# Editing a nanobody against a Rhodobacterales uracil-DNA glycosylase

The surface covered by the binder was a patch of loops and helices on uracil-DNA glycosylase from Rhodobacterales, an enzyme of the kind that removes uracil from DNA. It mixed charged, polar and nonpolar side chains. The binder was a nanobody of 117 residues, numbered sequentially rather than by an antibody scheme.

Target sequence: MTDDIASLREAIRACRICADRFAATRTRHAPRPVPWFDAGARILVCGQAPGLRVHEAGKPFHDRSGDRLRDWMGIGPETFYDTTRVAVVPTAFCFPGYDAKGSDLPPPPICWETWHHRVLDALGAAPLRILIGGYAFRRHLGDARPVREVVADWERLAPGTFVLPHPSWRNTAFLRRNPFVEAELVPALRTAVAAALSGGR

Starting nanobody: QVQLVESGGGLVQSGDSLRLSCTASGRTSSIEVMGWYRQAPGKRRELVADITTLGDTDYADSVKGRFTISRDNTKDTVYLQMNSLKPEDTAVYYCNAYVLDTEIDYWGKGTQVTVSS

The two are predicted to dock like this:
């Protein structure tokens, strides 16, 4: 039995499972899930978890990293945020918070265990899946290799699945050391995105 | 996990220099960016300077020409040379490291820099 996707989205939006966990973090924040998906999406974007800026805005990839991701994909914000075309399903829907020193906490496993089988079943197979960073690789591919090794192996999964390093500008040195990402992977990704969005199939 | 330990803060007079250092330990091979942020009372934490593994640097406009960031990869240590210090540089200075594999920022506990007029 597949969940009604609107009801599932609302259930996630109302989720408070991690309330005590987040209240105990340095940020002392309440859960603010960011489910950004609808039926029929052609592209599934799977990252790690909302950061603080995304938590505050309630809008995924609403930051400089999102600008680079959209540039890599060859699309603008209007298309990226259209849930009938692009679904954004991170490994956790809430900002996890910071530890006592202010360092980011990992996505809580309970979020994946509670919601993701239902979400992925309700969405079904999208023609294009974009996985961003090591947590997404581990969850969707069972691949625990370092990010550089997984990304170097990108051609094996294309054009149906793309593996990306996080689009943070902080990864500029990594991109310089691995020029194939911008020279080969990104052009292939743009082609796949265009095909997924223009195809009716 | 990455641990960051800052040192070198203190009380100085306007026009003086200080050198901050921050040593990383743990899984340091995945660190792509190290840097310094600062937070004055009542203000948001702001970037001061950062440096990539390739030596590319970025500076806040308010410190350009006065502060220099450098990195010793053999010691997993980043330095901030602060020259011509001004009272407005008074803040807690936090070391930061960004790790590629986890996409997580790590922070030190901070070191106080106080510049009297």
């Amino acid at each position: 039995m597949t969940d009604d996707i609107a009801s599932l989205r609302e259930a996630i939006r109302a989720c408070r499972i991690c309330a005590d966990r987040f209240a105990a973090t340095r940020t002392r924040h309440a859960p603010r899930p960011v489910p950004w998906f609808d039926a029929g999406a052609r592209i599934l974007v799977c990252g790690q978890a909302p950061g603080l800026r995304v938590h505050e805005a309630g809008k995924p990839f609403h930051d400089r990293s999102g600008d680079r991701l959209r540039d890599w994909m060859g699309i603008g914000p209007e298309t990226f945020y259209d849930t009938t075309r692009v679904a954004v399903v991170p490994t956790a829907f809430c900002f996890p918070g910071y530890d006592a020193k202010g360092s980011d906490l990992p996505p809580p496993p309970i979020c994946w265990e509670t919601w993701h089988h239902r979400v992925l079943d309700a969405l079904g197979a999208a023609p294009l899946r974009i996985l961003i960073g090591g947590y997404a690789f581990r969850r969707h591919l069972g691949d625990a290799r370092p990010v550089r090794e997984v990304v170097a192996d990108w051609e094996r999964l294309a054009p149906g699945t793309f593996v990306l390093p996080h689009p943070s500008w902080r990864n500029t040195a990594f991109l310089r050391r691995n020029p194939f990402v911008e020279a080969e992977l990104v052009p292939a990704l743009r082609t796949a995105v265009a095909a997924a969005l223009s195809g009716g199939r | 996990q990455v641990q960051l330990v800052e040192s070198g803060g203190g009380l100085v007079q306007s026009g003086d220099s200080l050198r901050l250092s921050c040593t990383a330990s743990g899984r340091t091979s995945s660190i792509e960016v190290m840097g310094w942020y600062r937070q004055a009372p009542g203000k948001r934490r702001e970037l001061v300077a950062d440096i990539t593994t390739l030596g590319d640097t970025d500076y806040a406009d308010s410190v350009k020409g006065r502060f220099t960031i450098s990195r010793d990869n053999t010691k997993d240590t980043v330095y901030l040379q602060m020259n011509s210090l001004k009272p407005e540089d008074t803040a807690v200075y936090y070391c930061n490291a960004y790790v590629l594999d986890t996409e997580i920022d790590y922070w030190g506990k901070g070191t106080q820099v106080t510049v009297s007029s």

All structures and outcomes were computed, and none has been checked by experiment. Each mutant was made from, and compared with, the best design up to that point, called the parent. The starting nanobody had no reliably modelled position on the target.

## The three CDR loops

D101A, in CDR3, ranked lower than the parent. The edit removed a carboxylate, but neither design could be placed with confidence, so no contact explained the drop.

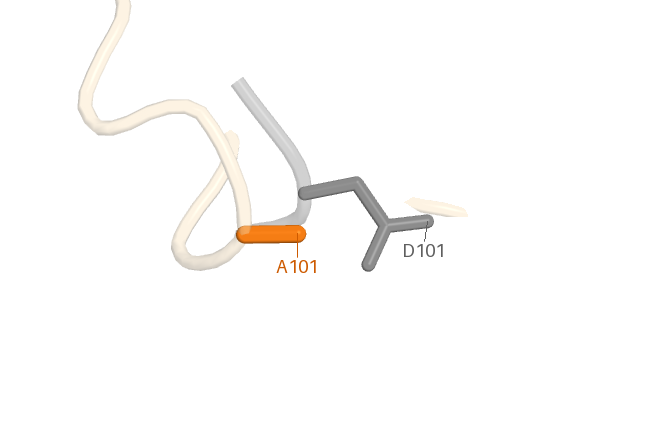
D101A with the old binder laid onto the new pose, old side chain gray and new one orange; target residues, blue in these close-ups, are too distant to appear. These views use one predicted model apiece and draw its polar contacts as dashes; only those that persist from model to model count as bonds in the text.

With I104P and D105P together in CDR3, computed binding went down. Consecutive prolines restrict a loop and remove backbone hydrogen-bond donors, although with the pose still unsettled this was only a possible cause.

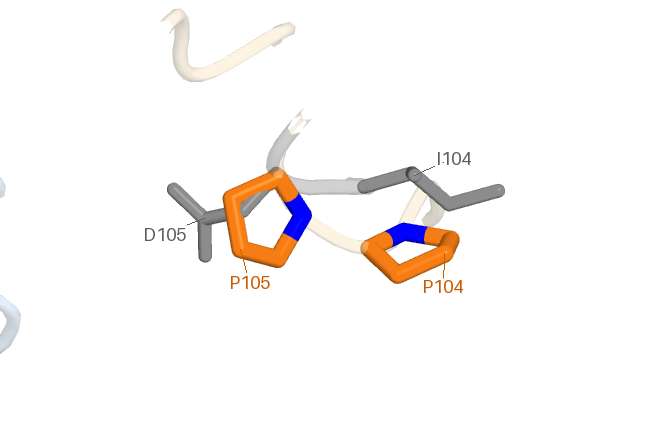
I104P and D105P with the old binder laid onto the new pose and no target residue near enough to draw.

V33E in CDR1, combined with D101M, was predicted to be damaging. One edit added a negative charge and the other removed one. No dependable interface emerged, and their effects could not be separated.

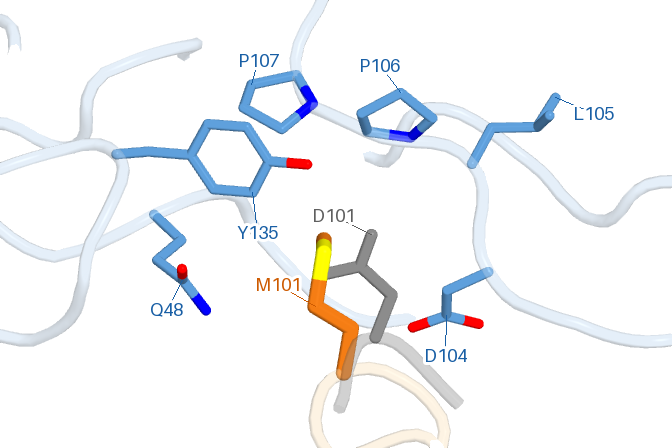
D101M with the old binder laid onto the new pose, near target Q48, D104 to P107 and Y135.

The CDR2 mutant T52L ranked lower. It replaced a small polar side chain with a larger nonpolar one, and again there were no trustworthy contacts to interpret.

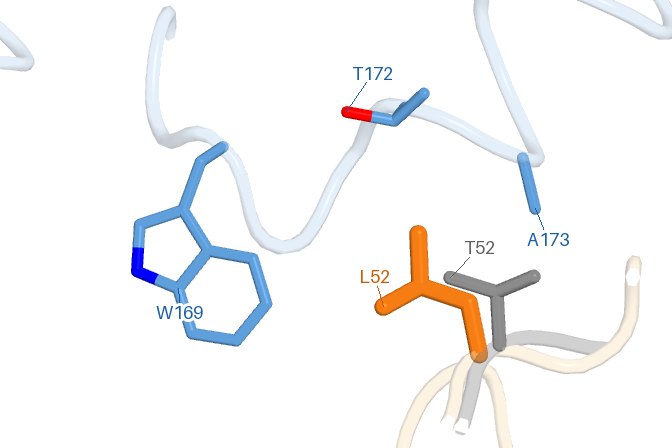
T52L with target W169, T172 and A173.

I104L was predicted to bind far more tightly and became the parent. The nanobody now took a defined position, with its L104 resting against target D104 and P106. Leucine is as large and as nonpolar as isoleucine but branches one carbon farther from the backbone, so the gain probably came from shape or from the loop conformations it allowed.

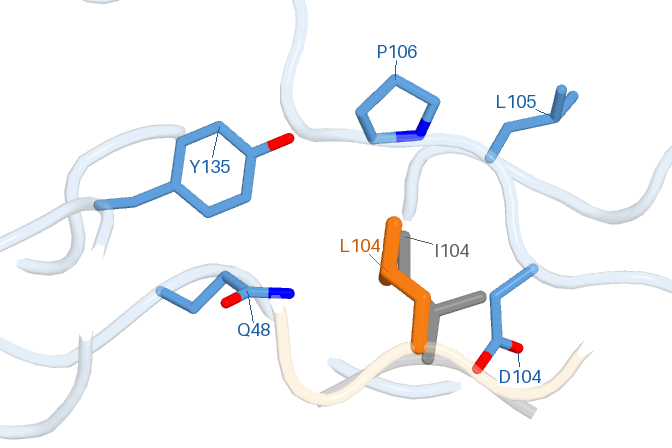
I104L with target Q48, D104, L105, P106 and Y135.

## The CDR2 tip and the middle of CDR3

L54G, in CDR2, raised computed binding and was carried forward. The leucine had lain against target R177, which the glycine only grazed. Meanwhile, binder D101 gained a hydrogen bond between its backbone and that of target G134. Removing the leucine may have let the nanobody settle and bring CDR3 closer.

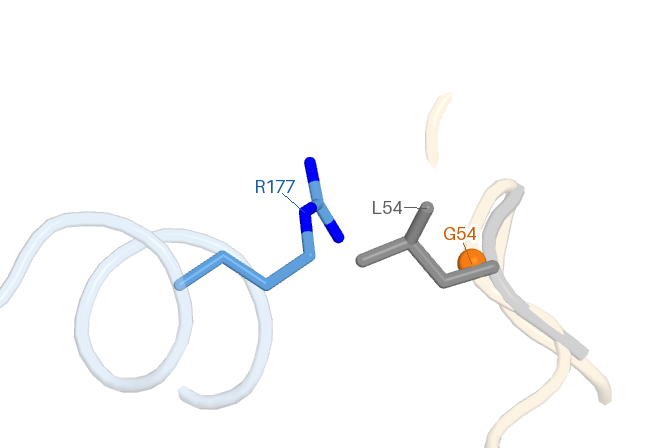
L54G with target R177.

The CDR3 pair Y98D and D101R was predicted to destabilize the complex severely, and the mutant had no reliable pose. In the parent, binder Y98 lay against target R170 and N171 and hydrogen-bonded to the latter. Binder D101 contacted target P146 and V147 and bonded to the backbones of G134 and V147. Either losing the aromatic ring or replacing the short acid with a long base could have been responsible.

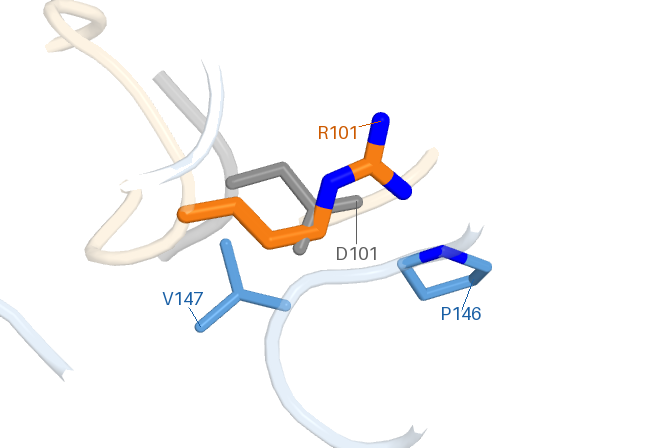
D101R with the mutant laid onto the parent's pose, beside target P146 and V147.

For E103L, computed binding fell sharply. The glutamate had rested against target H166, whereas the leucine mutant could not be placed with confidence. This suggested that the spot beside the histidine suited a polar or acidic group better than a hydrocarbon.

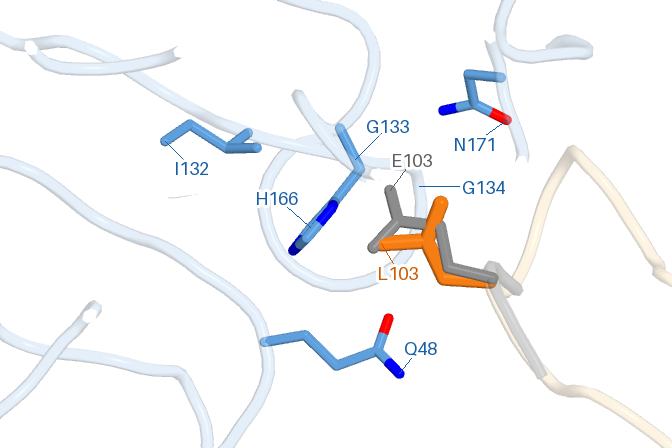
E103L with target Q48, G133, G134, H166 and N171.

L104T ranked far lower. The leucine's fit against target D104 and P106 gave way to an uncertain pose. Threonine is smaller, more polar and, like the original isoleucine, branched next to the backbone, any of which may have spoiled the fit.

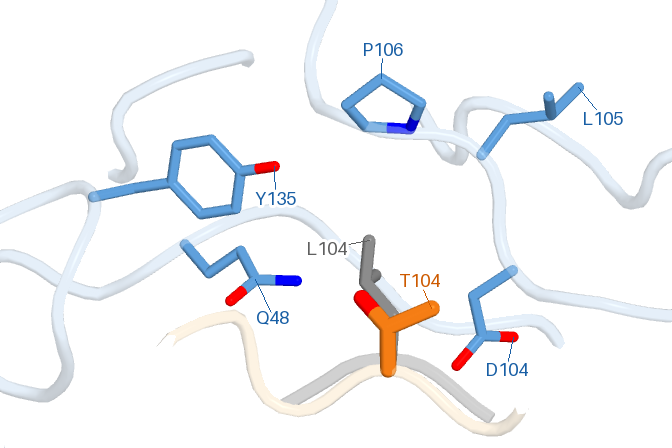
L104T with target Q48, D104, L105, P106 and Y135.

A mutant carrying D101G and E103D was predicted to bind much more weakly. Binder G101 made only marginal contact with target G133, G134 and V147, without the aspartate's hydrogen bonds, and binder L104 lost touch with target P106. There were gains too: binder D103 stayed against target H166 and bonded to S168, and binder L100 reached target N171. The losses at position 101 seemed the likelier cause, but the pair did not isolate it.

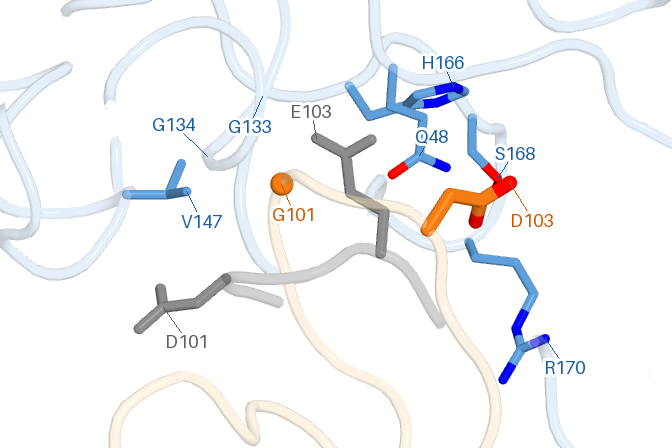
D101G and E103D with target G133, G134, V147, H166 and S168.

L104P was predicted to be highly damaging. No clear binding position remained to replace the leucine's contacts with target D104 and P106. Proline is nonpolar, but it probably reached too short a distance or bent the loop unfavorably.

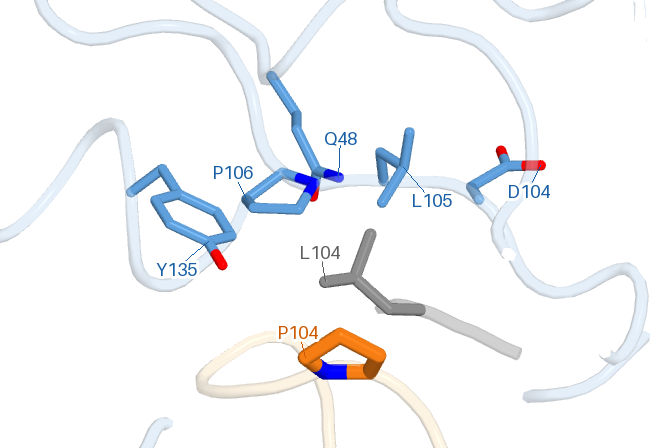
L104P with target Q48, D104, L105, P106 and Y135.

## CDR2 and the return strand of CDR3

D56E in CDR2 and D105A in CDR3 were together predicted to stabilize the complex, and both entered the parent. The longer acid at position 56 formed a salt bridge with target R177 in place of R176. Binder A105 retained the backbone hydrogen bonding to target D104. It gave up the aspartate's salt bridge with target R170 but also removed a negative charge close to target D104. Relief of that repulsion may have outweighed the lost bridge, though neither edit was tried alone.

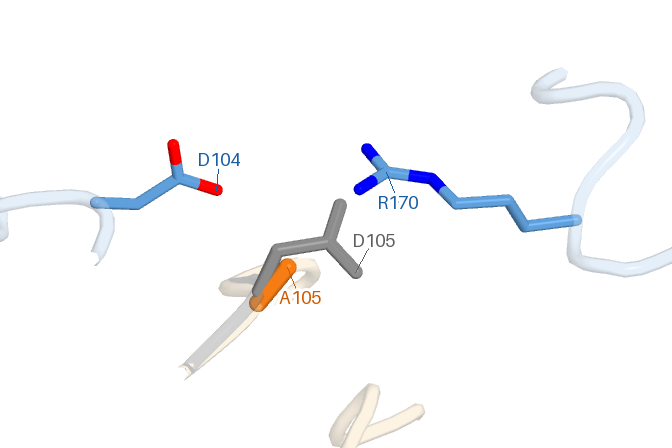
D105A with target D104 and R170.

T102G sent computed binding steeply down and left the pose in doubt. The threonine had sat against target Y135 while its backbone bonded to target Q48. Glycine could in principle make the same backbone bond, so lost side-chain packing or a more flexible loop was the more plausible cause.

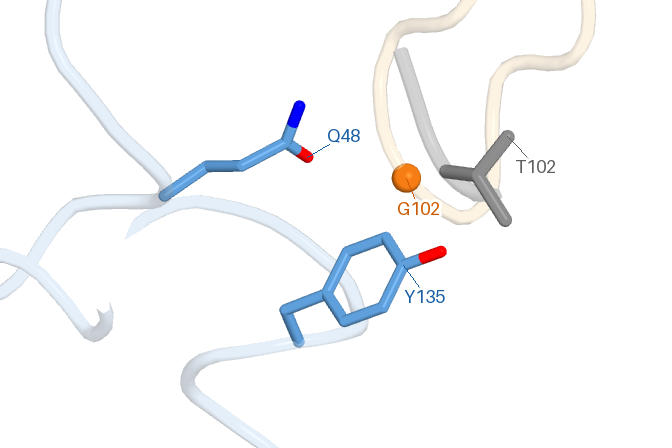
T102G with target Q48 and Y135.

L104D was predicted to destabilize the complex strongly, with no dependable pose. A carboxylate in the leucine's place would have faced target D104 and the nonpolar ring of P106, probably adding repulsion while giving up hydrophobic contact.

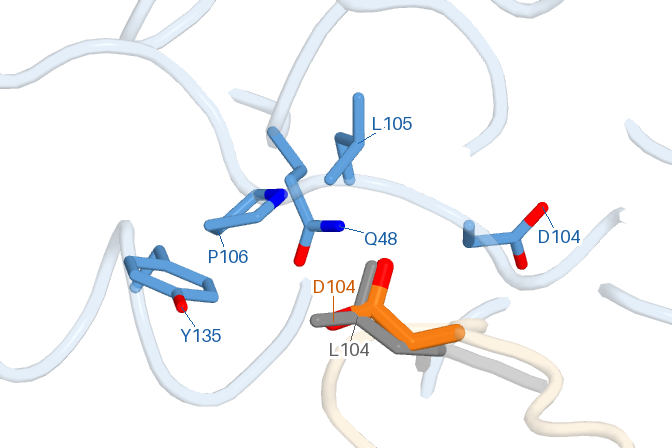
L104D with the mutant laid onto the parent's pose, among target Q48, D104, L105, P106 and Y135.

Y106F was predicted to be tolerated, ranking about level with the parent, and was not kept. Both rings lay against target S103, which suggested that the hydroxyl contributed little. Binder K109 lost its contact with target K101 at no evident cost.

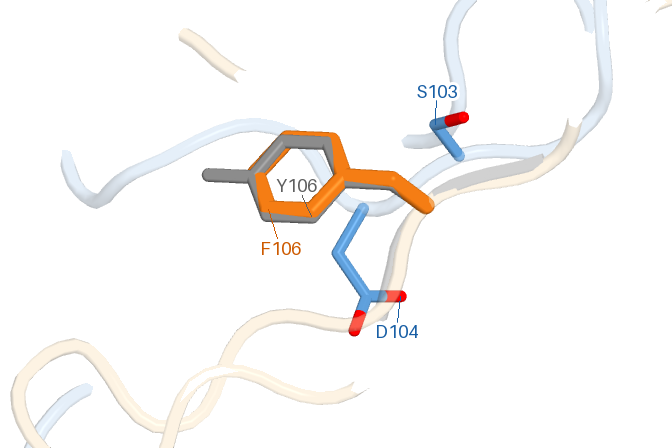
Y106F with target S103 and D104.

## Binder positions 54, 103 and 104

With L104Q, computed binding dropped a long way. The glutamine kept contact with target D104, exchanged P106 for Y135, and hydrogen-bonded to Y135 and the backbone of target L105. Binder E32 also gained a salt bridge with target R148, and binder E103 a hydrogen bond to target H166. These additions did not explain the outcome, but they were apparently worth less than the leucine's nonpolar fit.

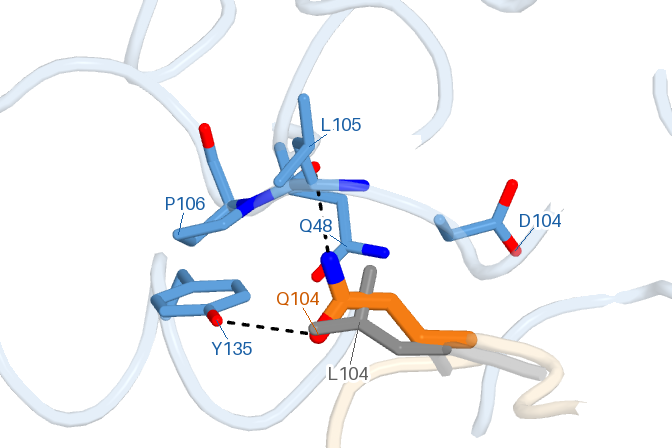
L104Q with target Q48, D104, L105, P106 and Y135.

E103L combined with L104N ranked far below the parent. The mutant had no credible pose, so neither the contact with target H166 nor those with target D104 and P106 could be traced. E103L had already been damaging alone, leaving the asparagine's share unknown.

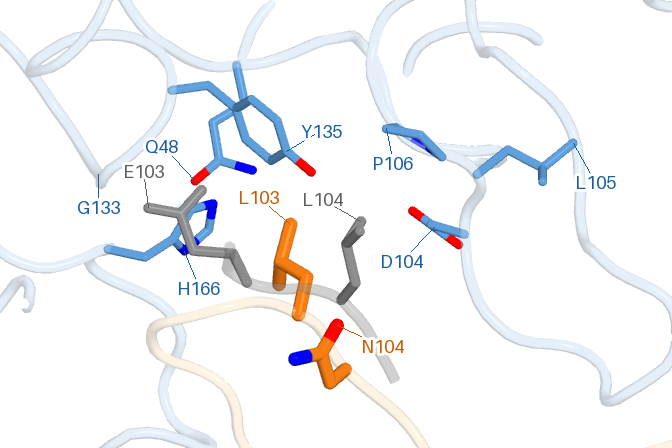
E103L and L104N with target Q48, D104, P106, Y135 and H166.

G54Y with E103D was predicted to be advantageous, and both edits were kept. Where glycine had scarcely reached target R177, the tyrosine lay against target A173, F174 and R177 and hydrogen-bonded to R148. The shorter acid at position 103 stayed against target H166 and added a hydrogen bond to it, while binder E32 lost a salt bridge with target R177. Either edit could have supplied the gain. The result suggested that position 54 had room for a large side chain of suitable shape, and that D101G had driven the earlier decline involving E103D.

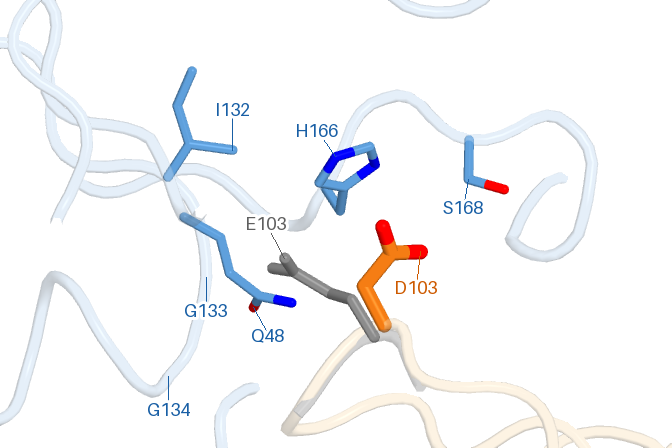
E103D with target Q48, G133, G134, H166 and S168.

## The whole interface

The best design differed from the start by L54Y, D56E, E103D, I104L and D105A. It ranked far higher, and its interface was modelled with confidence.

Final nanobody: QVQLVESGGGLVQSGDSLRLSCTASGRTSSIEVMGWYRQAPGKRRELVADITTYGETDYADSVKGRFTISRDNTKDTVYLQMNSLKPEDTAVYYCNAYVLDTDLAYWGKGTQVTVSS

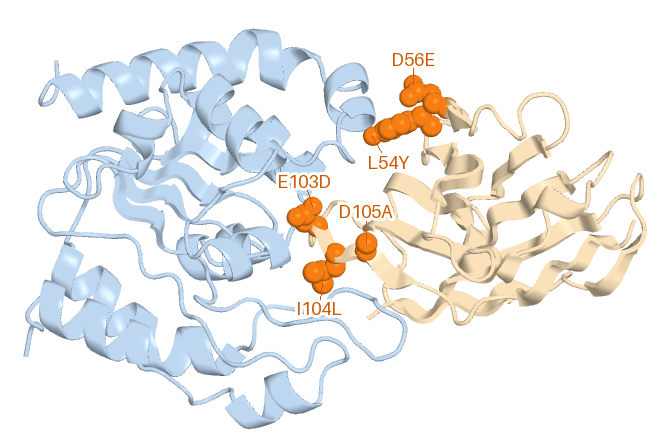
The final complex, with the target pale blue, the binder pale orange and side chains that differ from the start as orange spheres.

The predictions favored an interface carried mainly by CDR3. The clearest preference was for leucine at binder position 104, against target D104 and P106. Around it they favored T102 against target Y135, D101 bonded to the target backbone at G134 and V147, and an acid at position 103 beside target H166. Binder Y98 lay on target R170 and N171, although it was never changed alone. Position 105 bonded through its backbone and accepted alanine, and either tyrosine or phenylalanine served at 106.

On the target's arginine-rich side, the best-ranked design placed Y54 against target A173, F174 and R177. Its acids formed salt bridges, binder E56 with target R176 and R177, and binder E32 with target R148. The evidence for Y54, E56, D103 and A105 came only from paired edits.

The predictions argued against isoleucine, proline or polar side chains at binder position 104, leucine at 103, glycine at 102 and, less directly, replacing D101. Extra hydrogen bonds did not compensate for losing the leucine at 104.